The target was the chaperone NapD from Halomonas.

Target sequence: MSDQLLHIISFIVHARPEALKQTAEWITQHSIGEVMGEDAAGKLVVVAEHTDEQQLLALMDHVREQPGVIDAAFVYHEVVDALTADEPHVQEGEQ

Starting nanobody, numbered sequentially along the chain: EVQLVESGGGLVQAGGSLRLSCVASGITFISYKMAWYRQPPGNERDWVATIGRYGTNAADSVKGRFTVSRDNAKNTLYLQMNSLEPEDTATYYCWDFENRIWGQGTLVTVSS

Structure prediction before any mutation:
Amino acid sequence: MSDQLLHIISFIVHARPEALKQTAEWITQHSIGEVMGEDAAGKLVVVAEHTDEQQLLALMDHVREQPGVIDAAFVYHEVVDALTADEPHVQEGEQ
Amino acid sequence: EVQLVESGGGLVQAGGSLRLSCVASGITFISYKMAWYRQPPGNERDWVATIGRYGTNAADSVKGRFTVSRDNAKNTLYLQMNSLEPEDTATYYCWDFENRIWGQGTLVTVSS
Repeated sequence: MSDQLLHIISFIVHARPEALKQTAEWITQHSIGEVMGEDAAGKLVVVAEHTDEQQLLALMDHVREQPGVIDAAFVYHEVVDALTADEPHVQEGEQ
Repeated sequence: EVQLVESGGGLVQAGGSLRLSCVASGITFISYKMAWYRQPPGNERDWVATIGRYGTNAADSVKGRFTVSRDNAKNTLYLQMNSLEPEDTATYYCWDFENRIWGQGTLVTVSS
């Protein structure tokens, strides 16, 4: 029985202004992502986690497919031990 | 092998309250994003409320009346429903976003 790893990513979603609210709602209601906020330029900051990295890549693809979404750009990726994932994270570079 | 089992549904008069539970079993349960949906009779399943690692969100129709919460030590998701209206009548389902699993549902009937 190997330990299970938890992948945590963040990415920025750039959407047309009229699609931004609907995109945030889709992420919240129908995906594994959580909208952390909107930056000053009207872009969404999204965080997601999953033990299967492929699910995180699929999330970004699904977001790019949403009407009015221009792009989803990767920001950060962290991997932690899934059994201790609810402990405070120590942010280390891309190790 | 992962299972979600909802409970707490029943018949209640308008204005009343119920608390629904959703117990997850058969897992090392590490998903922080879960939700409640509901399916009114003869209609499609609608989103009710989501709880994640960083907060909660609720549909406008239930905001202020319904509160989602959880107890991770018990692998249990809750929905506290207050000021119930006949329009809240539905089968309520819990959903685990990571494992992509629905529960079997619990029926809530709100009478006037």

Every structure and binding outcome described here was computed, and none was measured.

The first variant, Phe97Met in CDR3, came out behind the starting design in the prediction. Phe97 had rested against target Gln29, His30, Ser31 and Ile32, where a helix runs into a loop, whereas methionine only grazed them. A flat ring probably covered this patch better than a flexible chain. The starting design remained the reference, the best design so far.

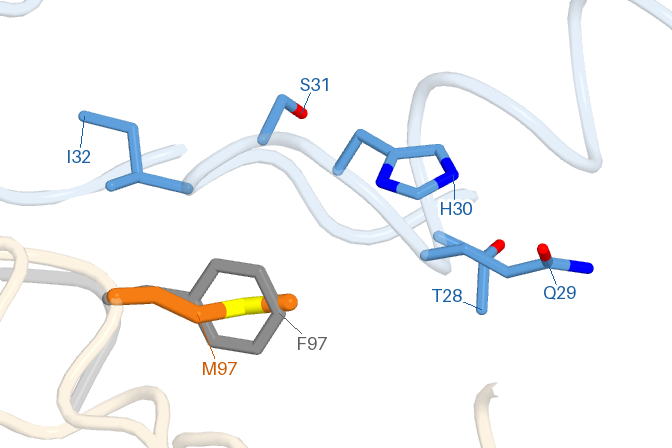
Phe97Met beside target residues Thr28 to Ile32, with the old side chain in gray, the new one in orange and the target's residues in blue. In every panel, a dashed line is a polar contact in that particular model; some don't hold up in repeat predictions, and the text doesn't count them.

Lys33Val, in CDR1, was predicted to be very harmful. The lysine had formed hydrogen bonds to the target backbone at Ile27, Thr28, Ser31 and Gly33, as suits an amine near the carbonyls at a helix end. Valine has neither the reach nor the polar tip for this, and the variant could not be placed reliably on the target.

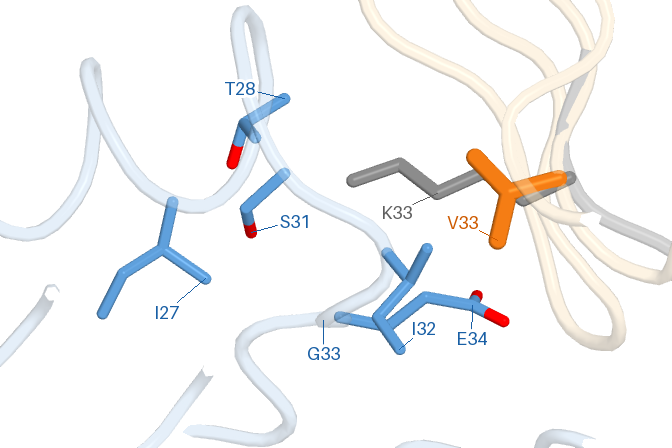
Lys33Val laid onto the reference pose, near target Ile27, Thr28, Ser31 and Gly33.

A variant combining Lys33Tyr with Arg53His and Asn57Gly in CDR2 came out far behind in the prediction. Its binding mode was uncertain. The replacements removed the lysine's amine, the arginine that formed a salt bridge with target Glu49, and the asparagine that lay against target Thr28. Their separate costs could not be resolved.

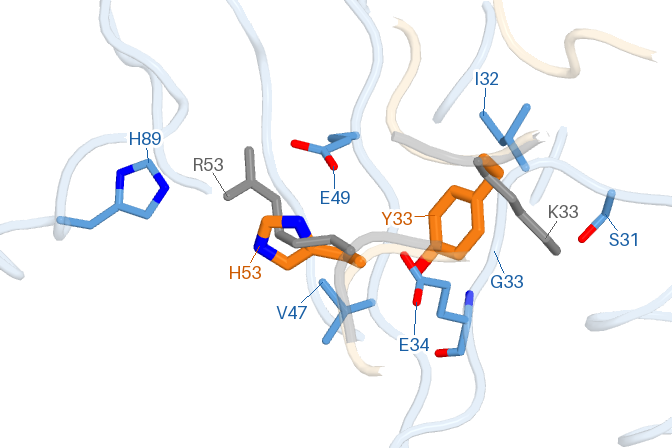
Lys33Tyr and Arg53His laid onto the reference pose, near target Ser31, Gly33, Glu34 and Glu49.

Arg53Ala alone was computed to be unfavorable. Besides pairing with target Glu49, Arg53 had hydrogen-bonded to the backbone of target Ala85 and, through its own backbone, to target Glu34. No dependable pose emerged with alanine, which suggested that the long, charged side chain helped anchor CDR2.

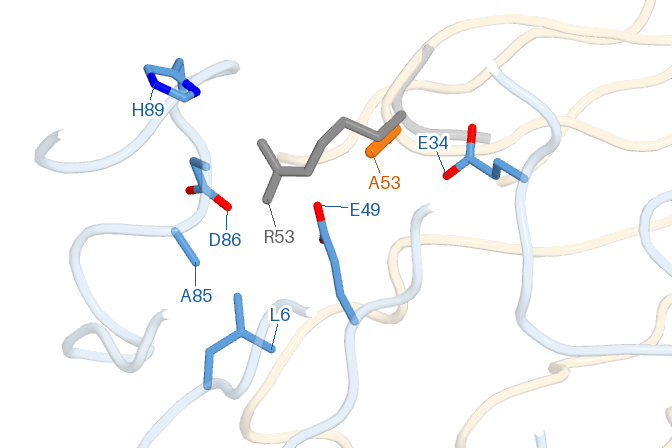
Arg53Ala with target Glu34, Glu49, Ala85 and Asp86.

Glu98Tyr, in CDR3, came out ahead in the prediction and became the reference. Glutamate had touched target His50 and made a backbone hydrogen bond to it, while tyrosine kept only the packing. An aromatic ring may have suited the histidine better, or shedding a negative charge may have helped against this acidic target.

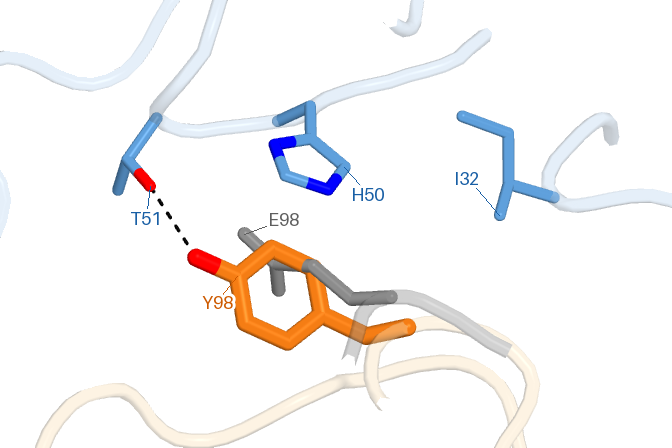
Glu98Tyr with target Ile32, His50 and Thr51.

On this background, Tyr54Asn in CDR2 was predicted to be harmful. Tyrosine had covered Glu34, Met36 and Val47 on the target's strands. Asparagine kept the backbone hydrogen bond to Glu34 but no longer reached Val47, and the binder shifted, bringing its Tyr32 against target Glu49. Poorer coverage of the nonpolar patch was a likely cause.

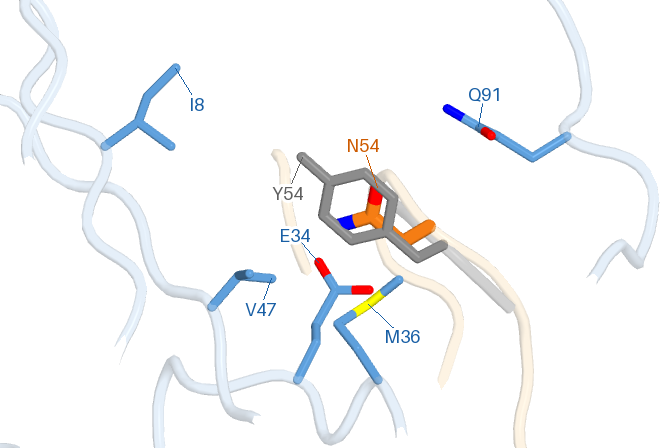
Tyr54Asn with target Glu34, Met36 and Val47.

Together, Ile30Asn, Tyr32His and Arg53His were computed to be unfavorable. Binder position 30 had no stable contact before or after, but His32 lost the tyrosine's hydrogen bond and packing with target Asp86. His53 made a hydrogen bond to target Glu49 in place of the salt bridge and lost the bond to target Ala85. The pose also moved, and any of these changes could have contributed.

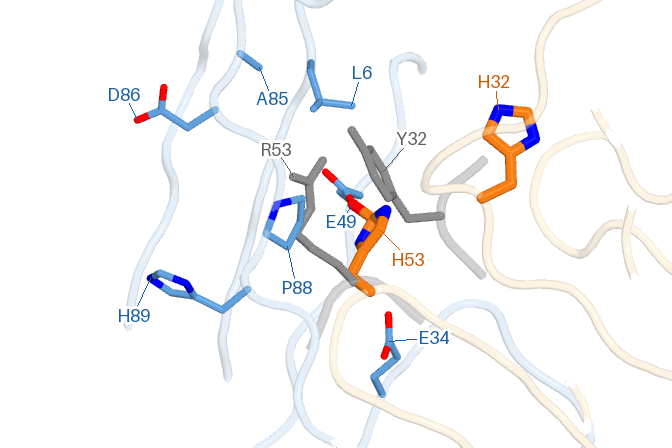
Arg53His and Tyr32His with target Glu34, Glu49, Ala85 and Asp86.

The prediction put Tyr54Asp far behind the reference. No reliable placement was found for this variant. Aspartate is as short as asparagine and would also bring a negative charge close to target Glu34, so repulsion may explain why it fared so poorly.

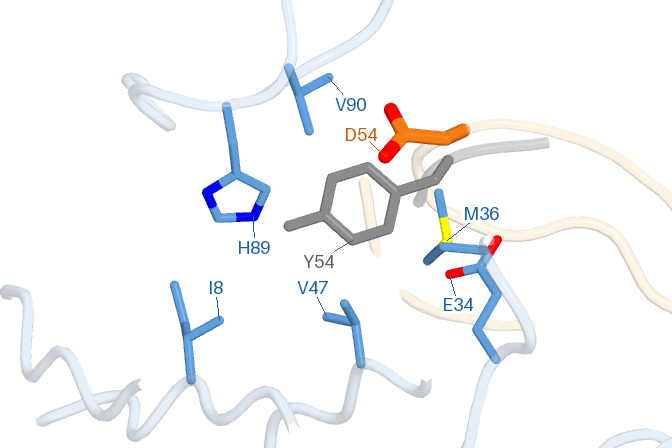
Tyr54Asp with target Glu34, Met36 and Val47.

Combining Phe29Ile, Tyr32Gly and Arg100Pro was predicted to be harmful. Gly32 gave up the hydrogen bond to target Asp86 and merely brushed target Glu49, while Pro100 lost the arginine's hydrogen bond to target Gln55. Neither residue at binder position 29 engaged the target steadily. The lost bonds, or altered loop shapes from glycine and proline, could account for the result.

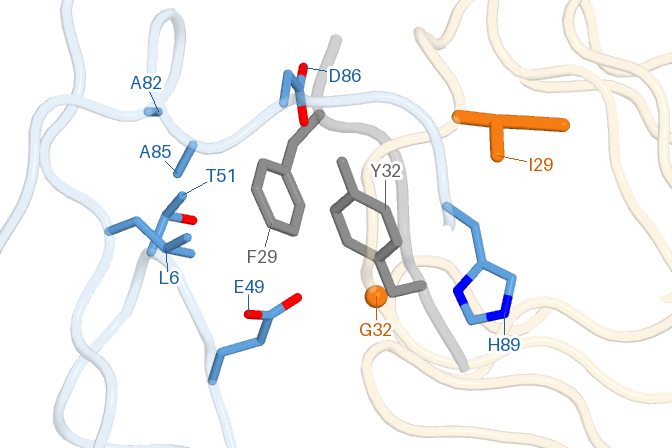
Tyr32Gly and Phe29Ile with target Leu6, Glu49, Thr51 and Asp86.

Phe97Met, now tested alongside Tyr98, again came out behind in the prediction. The binder moved, and of the target stretch from Gln29 to Ile32, methionine retained only Gln29. This supported the inference that a ring fitted the patch better.

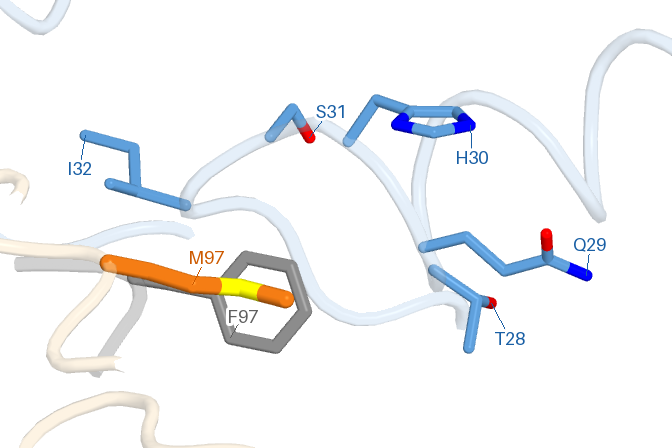
Phe97Met with target Gln29, His30, Ser31 and Ile32.

Phe97Tyr was computed to be favorable and was carried forward. The ring still lay against target Gln29, His30 and Ser31, though no longer Ile32, and the residue gained a hydrogen bond to the backbone of Gln29. The added hydroxyl apparently supplied a polar anchor while preserving most of the aromatic packing.

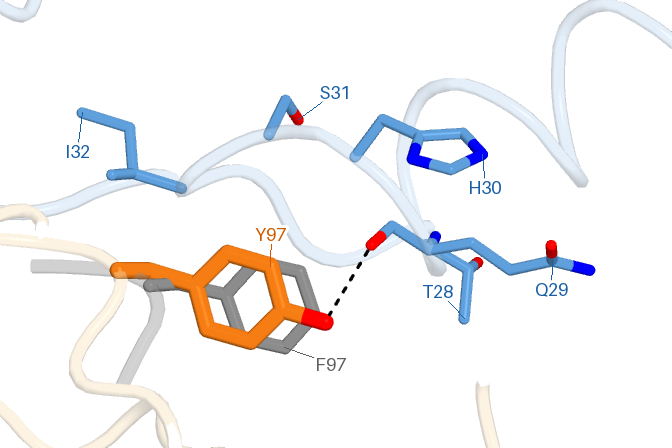
Phe97Tyr with target Gln29, His30, Ser31 and Ile32.

The variant carrying Ser31Lys, Tyr97Lys and Tyr98Gly was computed to be strongly unfavorable. In the reference, binder Ser31 only skimmed target Glu49, but Tyr97 held the helix end, and Tyr98 met target Ile32, Glu49 and His50, bonding to the Glu49 backbone. The variant had no trustworthy pose. Losing both rings was a plausible cause, although no replacement was isolated.

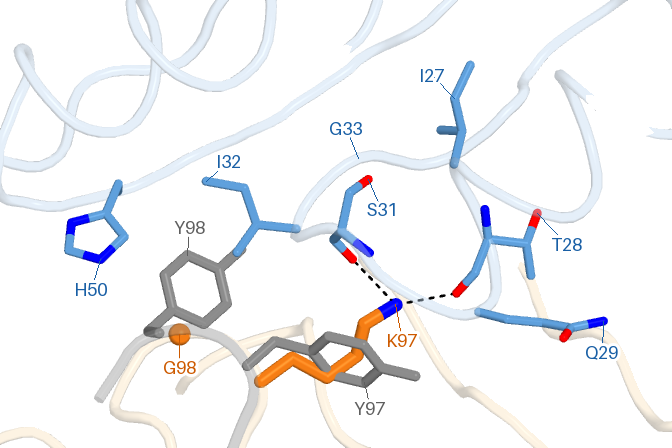
Tyr97Lys and Tyr98Gly with target Gln29, Ser31, Ile32 and His50.

Gly55Thr, in CDR2, was predicted to be helpful and joined Tyr97 and Tyr98 in the reference. Glycine had hardly met target Glu34, whereas threonine hydrogen-bonded to it through both backbone and side chain. A small hydroxyl donor seemed well matched to this acidic residue.

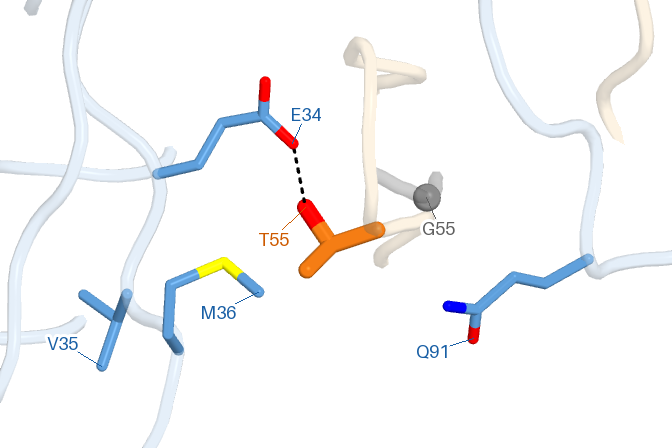
Gly55Thr with target Glu34, Val35 and Met36.

The same replacement nearby, Gly52Thr, came out behind in the prediction. Threonine turned a marginal contact with target Glu34 into packing and a hydrogen bond, but binder Arg53, Tyr54 and Thr55 all lost their backbone bonds to that glutamate. Glycine probably left the room or flexibility the loop needed to wrap around it.

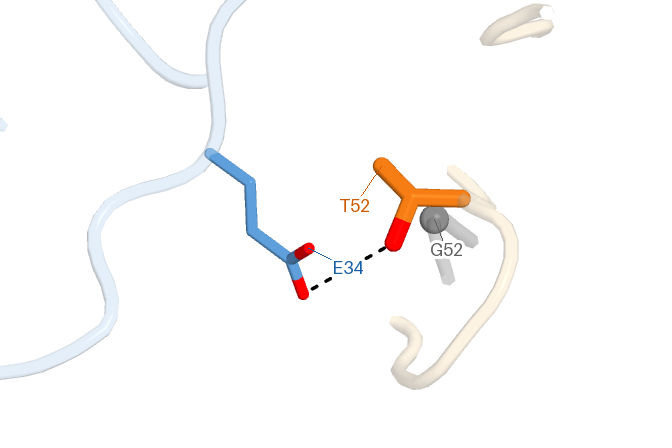
Gly52Thr with target Glu34.

Asn57Ser, Tyr97Arg and Tyr98Gly were jointly predicted to be very harmful. Ser57 scarcely reached target Thr28, and Gly98 exchanged packing with target His50 and Thr51, and a hydrogen bond to Thr51, for a backbone bond to His50. Arg97 bonded to the target backbone at Gln29, His30 and Ser31, but these polar contacts apparently could not offset what the variant had lost.

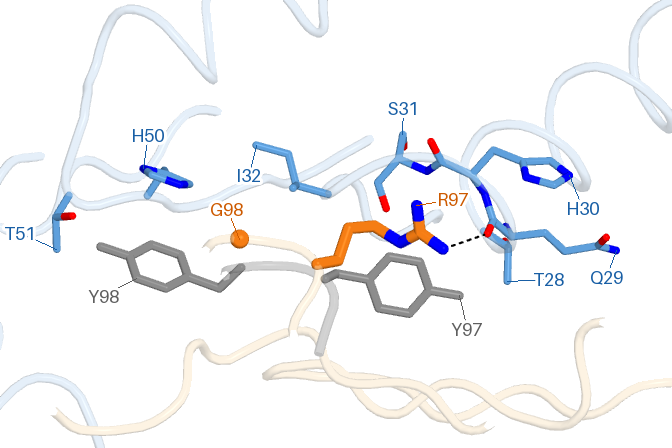
Tyr97Arg and Tyr98Gly with target Gln29, His30, Ser31, His50 and Thr51.

A variant with Ile30Ser, Ser31Gly and Tyr54Arg came out ahead in the prediction and became the reference. Arg54 kept the tyrosine's backbone bond to target Glu34 and contact with Met36, while adding packing with target Val47 and salt bridges to Glu34 and Glu49. Its long chain and positive tip appeared to suit a nonpolar patch bordered by acids.

Binder positions 30 and 31 made at most glancing contacts before and after. Elsewhere, binder Thr28 gained a hydrogen bond to target Gln4, and binder Phe29 and Arg53 settled against target Thr51 and Asp86, respectively. The gain therefore could not be assigned to Arg54 alone.

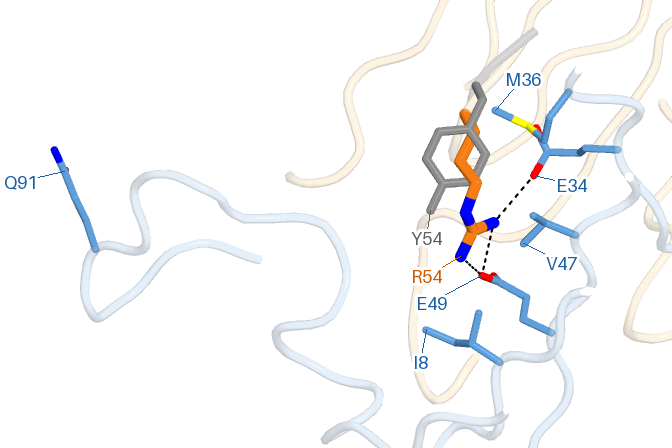
Tyr54Arg with target Glu34, Met36, Val47 and Glu49.

Arg53Ser was computed to be unfavorable. Serine kept the backbone bond to target Glu34 and hydrogen-bonded to Glu49, but the arginine's packing and its salt bridges to target Glu49 and Asp86 disappeared. Binder Thr28 lost its bond to target Gln4, and Tyr98 traded its bond to target Thr51 for contacts with Ile32 and the Glu49 backbone. As with alanine, the missing reach and charge probably mattered.

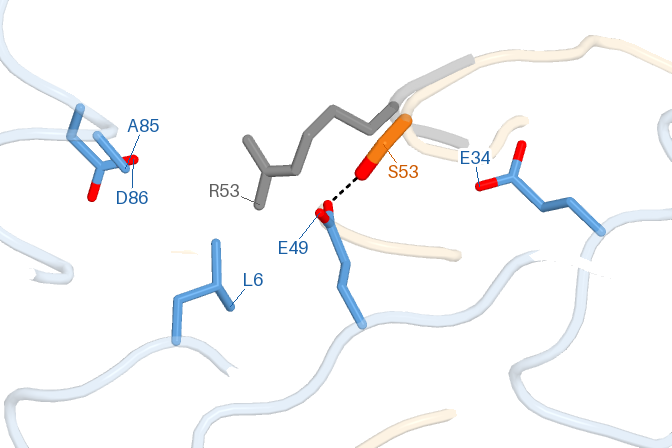
Arg53Ser with target Glu34, Glu49, Ala85 and Asp86.

The best design overall carried Ile30Ser, Ser31Gly, Tyr54Arg, Gly55Thr, Phe97Tyr and Glu98Tyr. It came out far ahead of the starting nanobody in the prediction, and its interface was modelled with confidence.

Final sequence: EVQLVESGGGLVQAGGSLRLSCVASGITFSGYKMAWYRQPPGNERDWVATIGRRTTNAADSVKGRFTVSRDNAKNTLYLQMNSLEPEDTATYYCWDYYNRIWGQGTLVTVSS

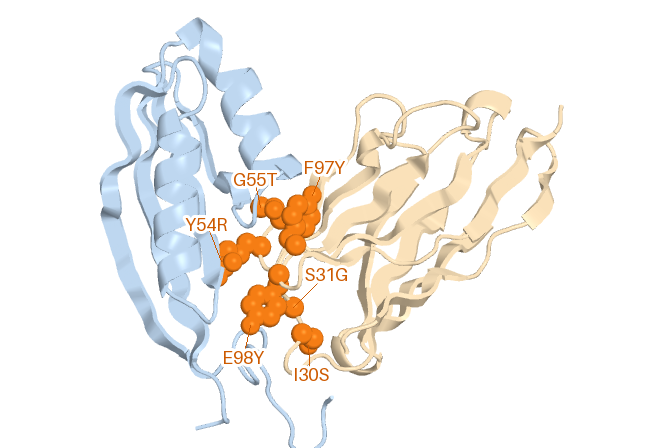
The whole final complex, with the target in pale blue, the binder in pale orange and the side chains that differ from the start as orange spheres.

The predictions favored a binder that held both the target's helix end, around Ile27 to Gly33, and its acidic surface at Glu34, Glu49 and Asp86. At the helix end, they favored lysine at binder position 33 to bond to the backbone and an aromatic ring at 97, preferably tyrosine, with Tyr37, Trp47 and Asn57 making supporting contacts. Tyrosine was also preferred at 98, beside target His50. On the acidic surface, they favored arginine at binder position 53, a small hydrogen-bond donor at 55, and a residue at 54 long enough to cover target Met36 and Val47, which was arginine in the best combination. They argued against shortening Lys33 or Arg53, placing a short or acidic residue at 54, removing the CDR3 rings, or replacing Gly52 with a side chain that costs the loop its backbone bonds to target Glu34.